# Editing a nanobody against an Amylolactobacillus FeS cluster biogenesis domain-containing protein

The target is the FeS cluster biogenesis domain-containing protein from Amylolactobacillus: MYLQLDQKTEDRIVEHFQKGDRLILTFEDGVGPYSQHAMIHMMVQFTVGIISADMPLDLYDKQMDSPLGPIYYKSESEDYLEEKMSLKFKEATSSYVLSSDSGMIDESVNFINFKDKK

The starting nanobody, numbered sequentially along its chain: QVQLVESGGGLVQAGGSLRLSCAASGFTKRIKFMGWYRQAPGKEREFVAAIAKGGGRTYYADSVKGRFTISRDNAKNTVYLQMNSLKPEDTAVYYCAVNTVLRRVDTDNYDYWGQGTQVTVSS

Predicted complex (target, then binder):
């Protein structure tokens, strides 16, 4: 499983990414420490996130490859995902679009640096 | 070949209950979430409830919170709407809908719609 990143997405991740940090792609299902951020919204969506090396990752039991290294995800969310995907920043909406060769998967992916959460 | 088949509509007295079902079949793209909308005569179609395929997260319109419960049988690709404490204002045609793209649940932007089932609540 592979996630291609456009330059704008890579640049934003690199801006916040420290040595030892990990990338996650988390479905906002209300389960676990990184899937409750958008619970008050009427959105069914993924979040791409940055966590530090000491933050828990036990629920994120699978990984995909990307230009910036492994991206961890929950196996329960695999039904939404495909073998080859791209994440692109959309200037018009200031949001991210997750797509594959078969079409759009998520029209509004969120970005969260979880290291800034208290 | 895509089919959404609603059932369980009917006539019920105020304060009563009904359970709607929607069976989805013939999909070649992965279903991301399923929902219910309703339309009363002379009114716009309105969001009622939705459920995500993975994780089972549920969403409700304010007008039905606490009275209606959406649920899903993943093995059967079927969604249910348990409607309790029904009011005459709940009288409408109820539509099942499916999205194959993750997006807002409370918009008219669903990829597929059922034909609807009538719910009539008498006073």
């Amino acid at each position: 499983m592979y996630l291609q990143l456009d330059q704008k997405t890579e640049d934003r991740i690199v801006e916040h990414f420290q040595k030892g940090d990990r990338l996650i792609l988390t479905f906002e299902d209300g389960v676990g420490p990184y899937s409750q951020h958008a619970m008050i919204h009427m959105m069914v969506q993924f979040t791409v996130g940055i966590i530090s090396a000491d933050m828990p990752l036990d629920l994120y039991d699978k990984q995909m490859d990307s230009p910036l290294g492994p991206i961890y995800y929950k196996s329960e969310s695999e039904d939404y995902l495909e073998e080859k995907m791209s994440l692109k920043f959309k200037e018009a909406t200031s949001s991210y679009v997750l797509s594959s060769d078969s079409g759009m998967i998520d029209e509004s992916v969120n970005f969260i640096n979880f290291k800034d959460k208290k | 070949q895509v089919q959404l088949v609603e059932s369980g509509g009917g006539l019920v007295q105020a304060g009563g209950s009904l359970r709607l079902s929607c069976a989805a079949s013939g999909f070649t793209k992965r279903i991301k979430f399923m929902g219910w909308y309703r339309q009363a005569p002379g009114k716009e179609r309105e969001f009622v409830a939705a459920i995500a395929k993975g994780g089972g997260r549920t969403y409700y319109a304010d007008s039905v919170k606490g009275r209606f419960t959406i649920s899903r049988d993943n093995a059967k690709n079927t969604v249910y709407l348990q409607m309790n404490s029904l009011k005459p204002e709940d009288t409408a045609v109820y539509y099942c809908a499916v999205n194959t793209v993750l997006r807002r649940v409370d918009t008219d932007n669903y990829d597929y719609w059922g034909q609807g089932t009538q719910v009539t609540v008498s006073s």

Every structure and outcome here comes from computer prediction, with nothing measured in a lab.

## Leu102 to Phe

The binder's Leu102, in CDR3, nestles among target Phe27, Val44, Phe46, Tyr80 and Asp106. For predicted binding, changing it to Phe is strongly detrimental. The ring keeps those contacts and adds target Ile105, but binder Lys32 loses its packing against Tyr80. The pocket may be too snug for a ring. The starting design remains the baseline.

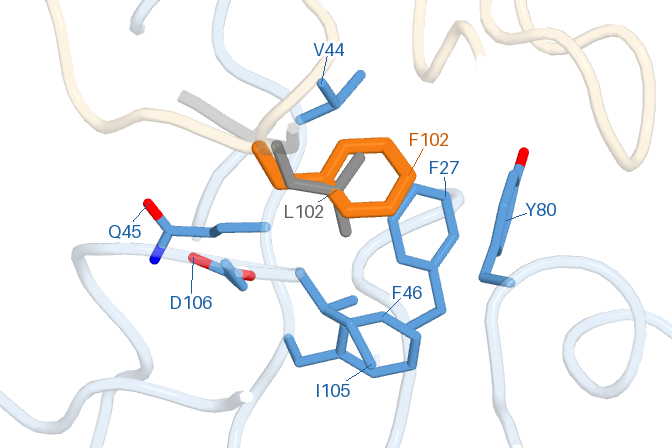
Leu102 (gray) to Phe (orange), with target residues including Phe27, Val44, Phe46 and Tyr80 in blue. Here and below, any dashes link polar atoms that lie close in one sampled model; some don't hold up in repeat predictions, and the text doesn't count them.

## Gly54 to Leu and Thr100 to Val

Gly54 in CDR2 hydrogen-bonds through its backbone to target Tyr80, while Thr100 in CDR3 grazes target Met104. Relative to the baseline, the variant with Leu54 and Val100 is predicted to bind better, and both edits carry forward.

Leu54 keeps the hydrogen bond and settles against target Phe27, Glu76, Ser77 and Tyr80, plausibly covering surface that glycine cannot reach. Val100 only brushes the target, though this variant alone cannot divide the credit.

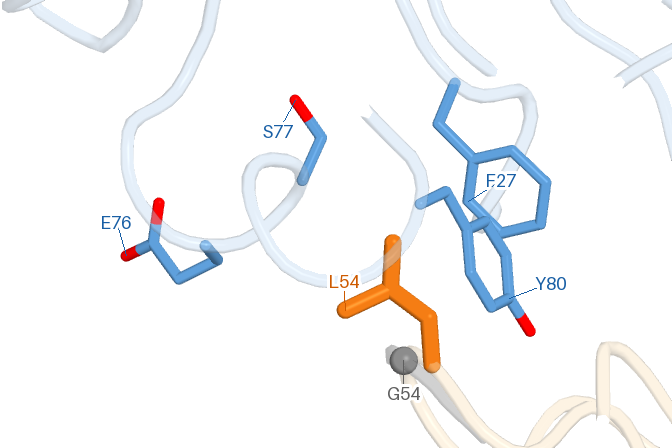
Gly54 to Leu, with target Phe27, Glu76, Ser77 and Tyr80.

## Leu102 to Tyr

Leu102, in the pocket lined by target Phe27, Val44 and Phe46, now becomes Tyr. The expected effect on affinity is severely detrimental. The variant cannot be placed reliably on the target, so there are no new contacts to interpret. A bulky ring with a polar tip may suit this greasy pocket poorly.

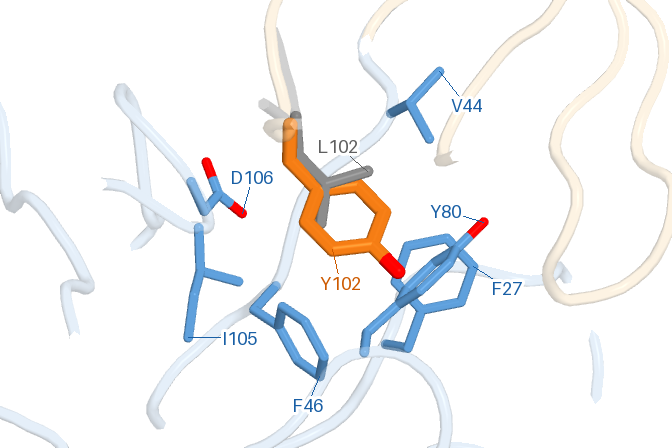
Leu102 to Tyr, overlaid on the baseline's pose, with target Phe27, Val44, Phe46 and Tyr80.

## Lys32 to Arg and Tyr59 to Met

Lys32 in CDR1 contacts target Tyr80, and Tyr59 in CDR2 lies across target Met42, Met43 and Val44. With Arg32 and Met59, the binder is predicted to engage the target about as strongly as the baseline does.

Arg32 adds a hydrogen bond to Tyr80's backbone and reaches target Ile105. Met59 touches target His41 and Met43 but gives up tyrosine's hydrogen bond. Gains and losses may cancel, and neither edit is kept.

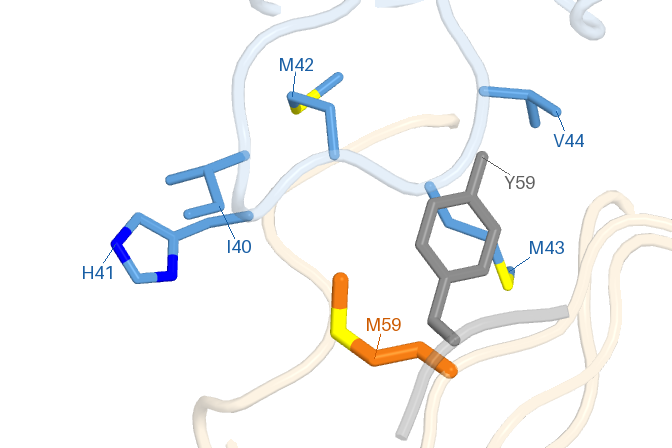
Tyr59 to Met, with target His41, Met42, Met43 and Val44.

## Leu102 to Tyr and Val105 to Ile

This variant pairs Tyr at pocket position 102 with Ile in place of CDR3's Val105, which rests on target Met42. Its modelled binding trails far behind the baseline's.

Tyr102 occupies the pocket and the new Ile reaches target Val44, but binder Lys32 and Lys53 lose their backbone hydrogen bonds to target Tyr80. Making room for the ring seems to disturb its neighbors.

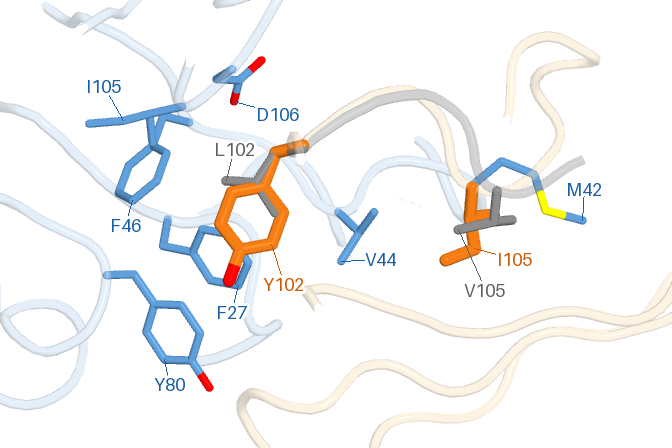
Leu102 to Tyr and Val105 to Ile, with target Phe27, Met42, Val44 and Tyr80.

## Arg57 to Lys and Asn109 to Leu

Arg57 in CDR2 leans on target Met39 and hydrogen-bonds to the backbone of target Ala38. Asn109 in CDR3 skims target Glu107. In the prediction, Lys57 and Leu109 leave the binder no better or worse at binding. Neither holds a steady contact, suggesting the old contacts contribute little. The baseline stands.

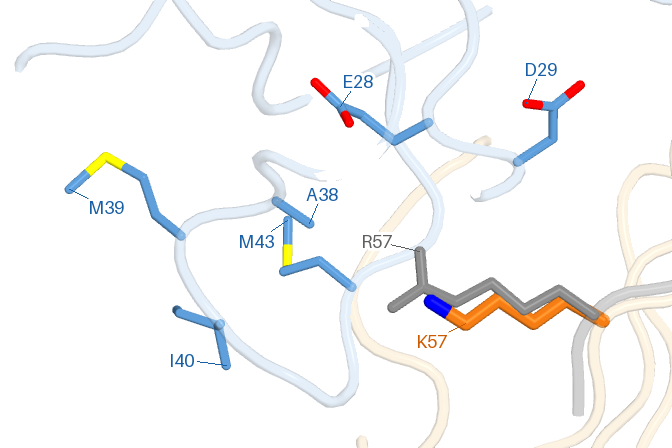
Arg57 to Lys, with target Asp29, Ala38 and Met39.

## Arg57 to Trp

The same Arg57, beside target Ala38 and Met39, becomes Trp. As far as computed binding goes, the edit is neutral. Trp spreads over target Asp29, Gly30, Gln36 and Met39 and hydrogen-bonds to Asp29's backbone. This loop surface appears to tolerate bulk without rewarding it, and the edit is dropped.

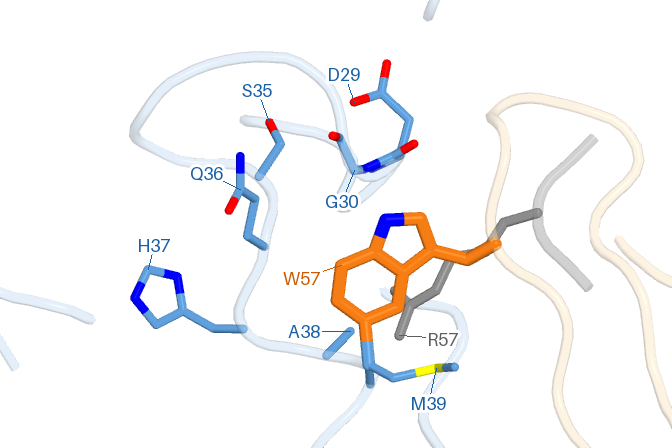
Arg57 to Trp, with target Asp29, Gly30, Gln36 and Met39.

## Val105 to Phe and Asn109 to Phe

Binder Val105 pairs backbone to backbone with target Met42, while Asn109 just reaches target Glu107. With Phe at both positions, the variant is predicted to bind worse than the baseline.

Both rings meet target Val44, but the backbone bond to Met42 disappears and binder Leu102 loses its packing with target Val44 and Tyr80. The added bulk may pry CDR3 out of position.

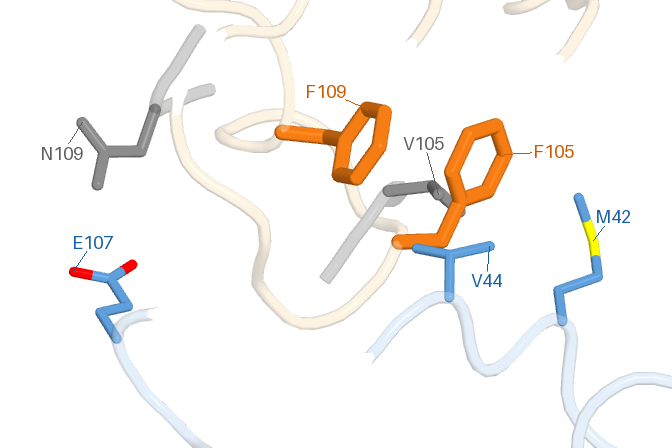
Val105 to Phe and Asn109 to Phe, with target Met42, Val44 and Glu107.

## Arg30 to Leu and Lys53 to Leu

Arg30 in CDR1 hydrogen-bonds to the target backbone at Ser102 and Met104, and Lys53 in CDR2 bonds through its own backbone to target Tyr80. Turning both into Leu has a detrimental effect on predicted affinity.

Leu30 lies against target Asp79 and Tyr80 instead, while Leu53 hardly reaches Tyr80. The new packing apparently fails to repay the lost hydrogen bonds, though either edit could be responsible.

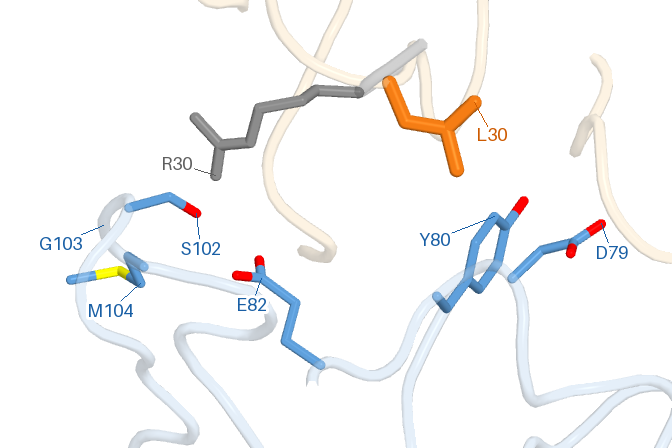
Arg30 to Leu, with target Asp79, Tyr80, Ser102 and Met104.

## Arg30 to His and Asp106 to Leu

Arg30, bonded to target Ser102 and Met104, becomes His, and the binder's Asp106, a CDR3 residue against target Met42, becomes Leu. This variant is expected to engage the target far less strongly than the baseline does.

His30 only grazes target Glu82, and Leu106 scarcely meets Met42. Histidine may be too short to replace arginine's hydrogen bonds, but the two edits' effects cannot be separated.

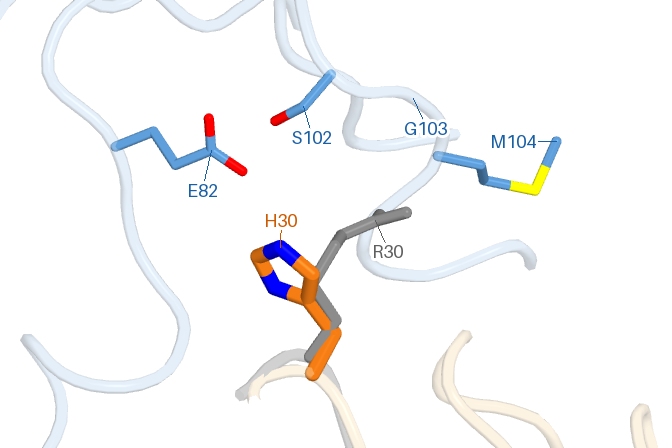
Arg30 to His, with target Glu82, Ser102 and Met104.

## Leu102 to Phe, revisited

Phe again replaces Leu102 among target Phe27, Val44 and Phe46, now with Leu54 and Val100 in the binder. Predicted binding falls far short of the baseline's. The pocket contacts survive, but binder Lys32 and Lys53 lose their hydrogen bonds to target Tyr80. That echoes the Tyr102 and Ile105 variant, pointing to ring size or shape more than to tyrosine's hydroxyl.

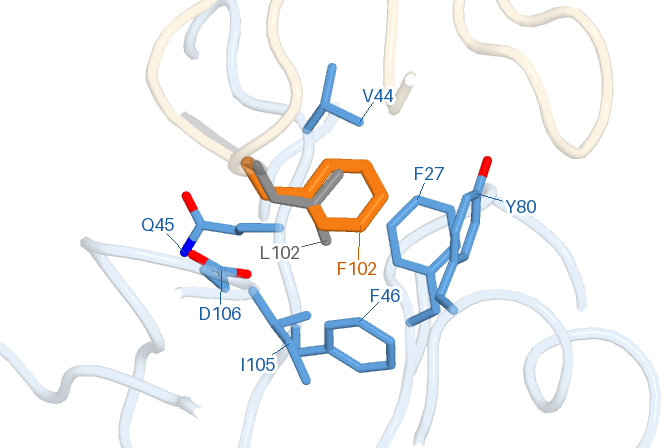
Leu102 to Phe, with target Phe27, Val44, Phe46 and Tyr80.

## Asp111 to Asn

Asp111 in CDR3 has no lasting contact with the target. As modelled, changing it to Asn appears to leave the binder better at binding, and this becomes the baseline.

Asn111 also stays clear of the target, while binder Arg57 gains a hydrogen bond to the backbone of target His41. Direct contacts offer little explanation, but shedding a negative charge may help near a site rich in acidic residues.

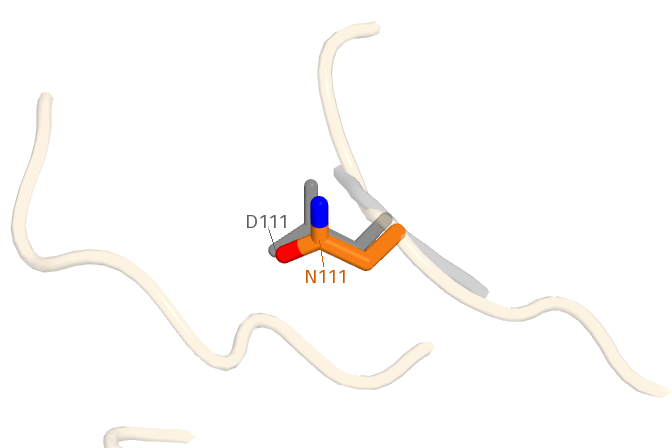
Asp111 to Asn, with no target residue near enough to draw.

## Ala52 to Val

Ala52 in CDR2 lightly brushes target Val44 and Tyr80. For predicted binding, enlarging it to Val is neutral. Val52 presses against target Phe27 and Val44, but binder Arg57 and Tyr59 each lose a contact, perhaps offsetting the gain. Ala stays.

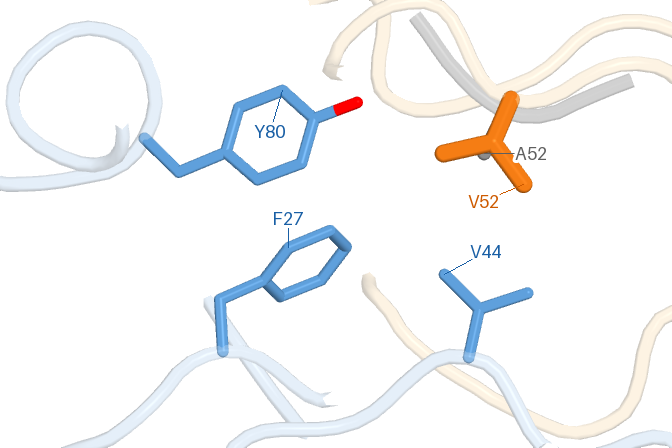
Ala52 to Val, with target Phe27, Val44 and Tyr80.

## Val100 to Leu

Binder Val100 sits at the fringe of target Met104 and Ile105. With Leu there, the variant is expected to bind about the same as the baseline. The longer side chain makes the same glancing contacts, so it likely buries little extra surface. Val stays.

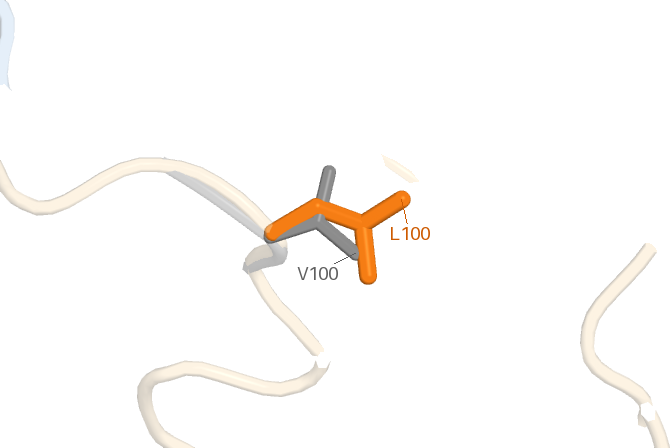
Val100 to Leu, with no target residue near enough to draw.

## Leu54 to Gly

Leu54, lying against target Phe27, Ser77 and Tyr80, reverts to Gly while Val100 remains. The computed effect on affinity is detrimental. Gly54 only skims target Asp79 and Tyr80, and binder Lys53 loses a salt bridge to Asp79. This isolates the value of Leu54, which probably both covers target surface and steadies CDR2.

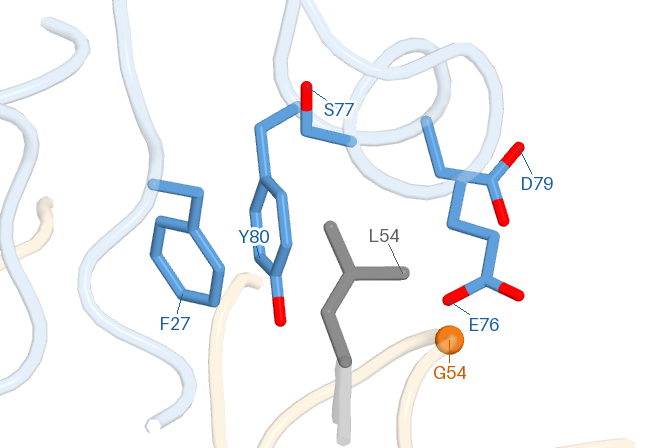
Leu54 to Gly, with target Phe27, Ser77, Asp79 and Tyr80.

## Asp106 to Tyr

The binder's Asp106, resting on target Met42, becomes Tyr. The variant is predicted to hold the target less strongly than the baseline does. Tyr106 still touches Met42, so the contacts do not explain the loss. Aspartate may help CDR3 keep its shape.

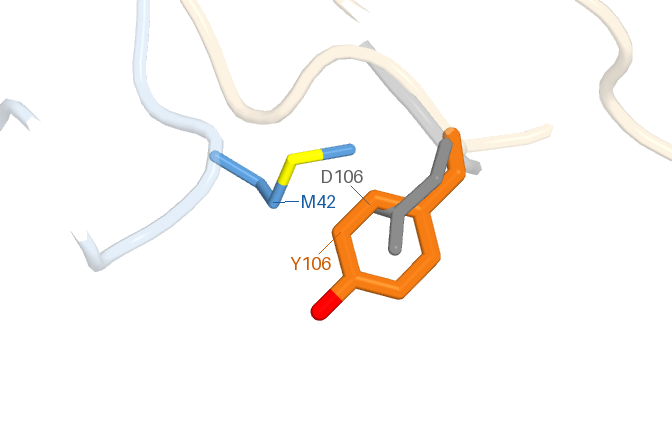
Binder Asp106 to Tyr, with target Met42.

## Val101 to Ile and Arg104 to Thr

In CDR3, Val101 contacts target Met104 and Asp106, and Arg104 lies along target Met43. With Ile101 and Thr104, modelled binding trails the baseline's.

Ile101 retains only Met104, and Thr104 trades the Met43 packing for a hydrogen bond to the backbone of target Met42. Lost packing at either position could explain the decline.

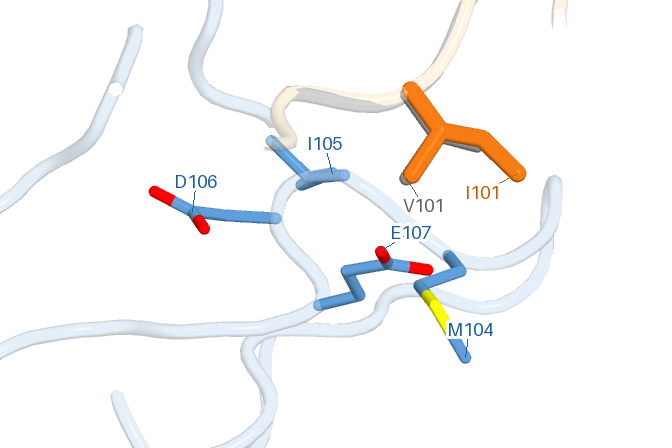
Val101 to Ile, with target Met104, Ile105, Asp106 and Glu107.

## Arg57 to Pro and Asp108 to Gly

Arg57 now hydrogen-bonds to the target backbone at Ala38, Met39 and His41, while Asp108 in CDR3 makes no stable contact. In the prediction, Pro57 and Gly108 leave the binder better at binding, and both are kept.

Pro57 gives up those bonds and tucks against target Asp29 and Met39. Binder Tyr59 also reaches Met39, and binder Arg104 gains contacts with target His41 and Met42. Proline may stiffen CDR2, while glycine removes another negative charge and may let CDR3 relax. Neither edit is tested alone.

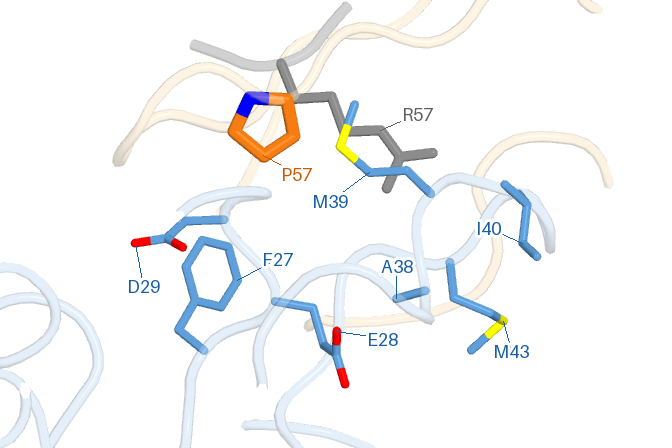
Arg57 to Pro, with target Asp29, Ala38 and Met39.

## The resulting design

The best design carries Gly54 to Leu, Arg57 to Pro, Thr100 to Val, Asp108 to Gly and Asp111 to Asn. It has a confidently modelled interface and is predicted to bind far better than the starting nanobody.

Its sequence: QVQLVESGGGLVQAGGSLRLSCAASGFTKRIKFMGWYRQAPGKEREFVAAIAKLGGPTYYADSVKGRFTISRDNAKNTVYLQMNSLKPEDTAVYYCAVNVVLRRVDTGNYNYWGQGTQVTVSS

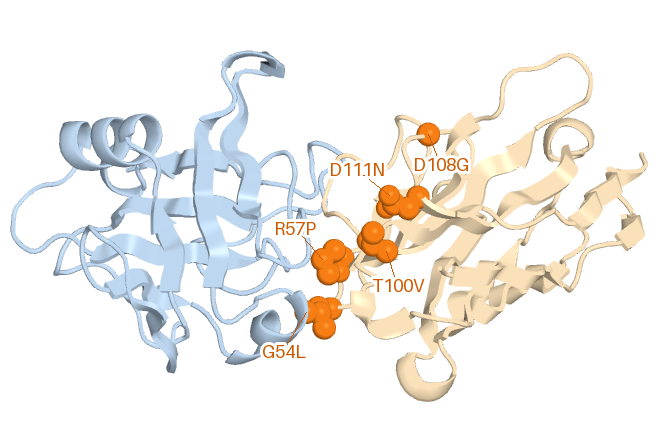
The final complex, with the target pale blue, the binder pale orange and the changed side chains as orange spheres.

## What this target wants

The predictions favor a CDR3 whose residues 101 to 106 carry the core of the interface, pairing backbones with target Met42, Val44, Ile105 and Glu107. Binder Leu102 supplies a branched aliphatic side chain for the hydrophobic pocket, and Arg103 supplies a positive charge for a salt bridge to target Glu107. Around them, the favored binder keeps compact valines at 101 and 105, a long Arg104 and Asp106.

In CDR2, the predictions favor hydrophobic Leu54 against target Tyr80, with Tyr59 covering the target's methionine-rich loop. Positions 52, 57 and 100 accept some variety. Less negative charge at 111, and possibly 108, also appears helpful.

Above all, the predictions argue against aromatic rings at 102. They also disfavor Gly54, Tyr106 and paired phenylalanines at 105 and 109. Replacing Arg30 looks risky, although it is only changed alongside other edits. Extra bulk seems to be a poor trade here whenever it costs the backbone hydrogen bonds that hold the loops in place.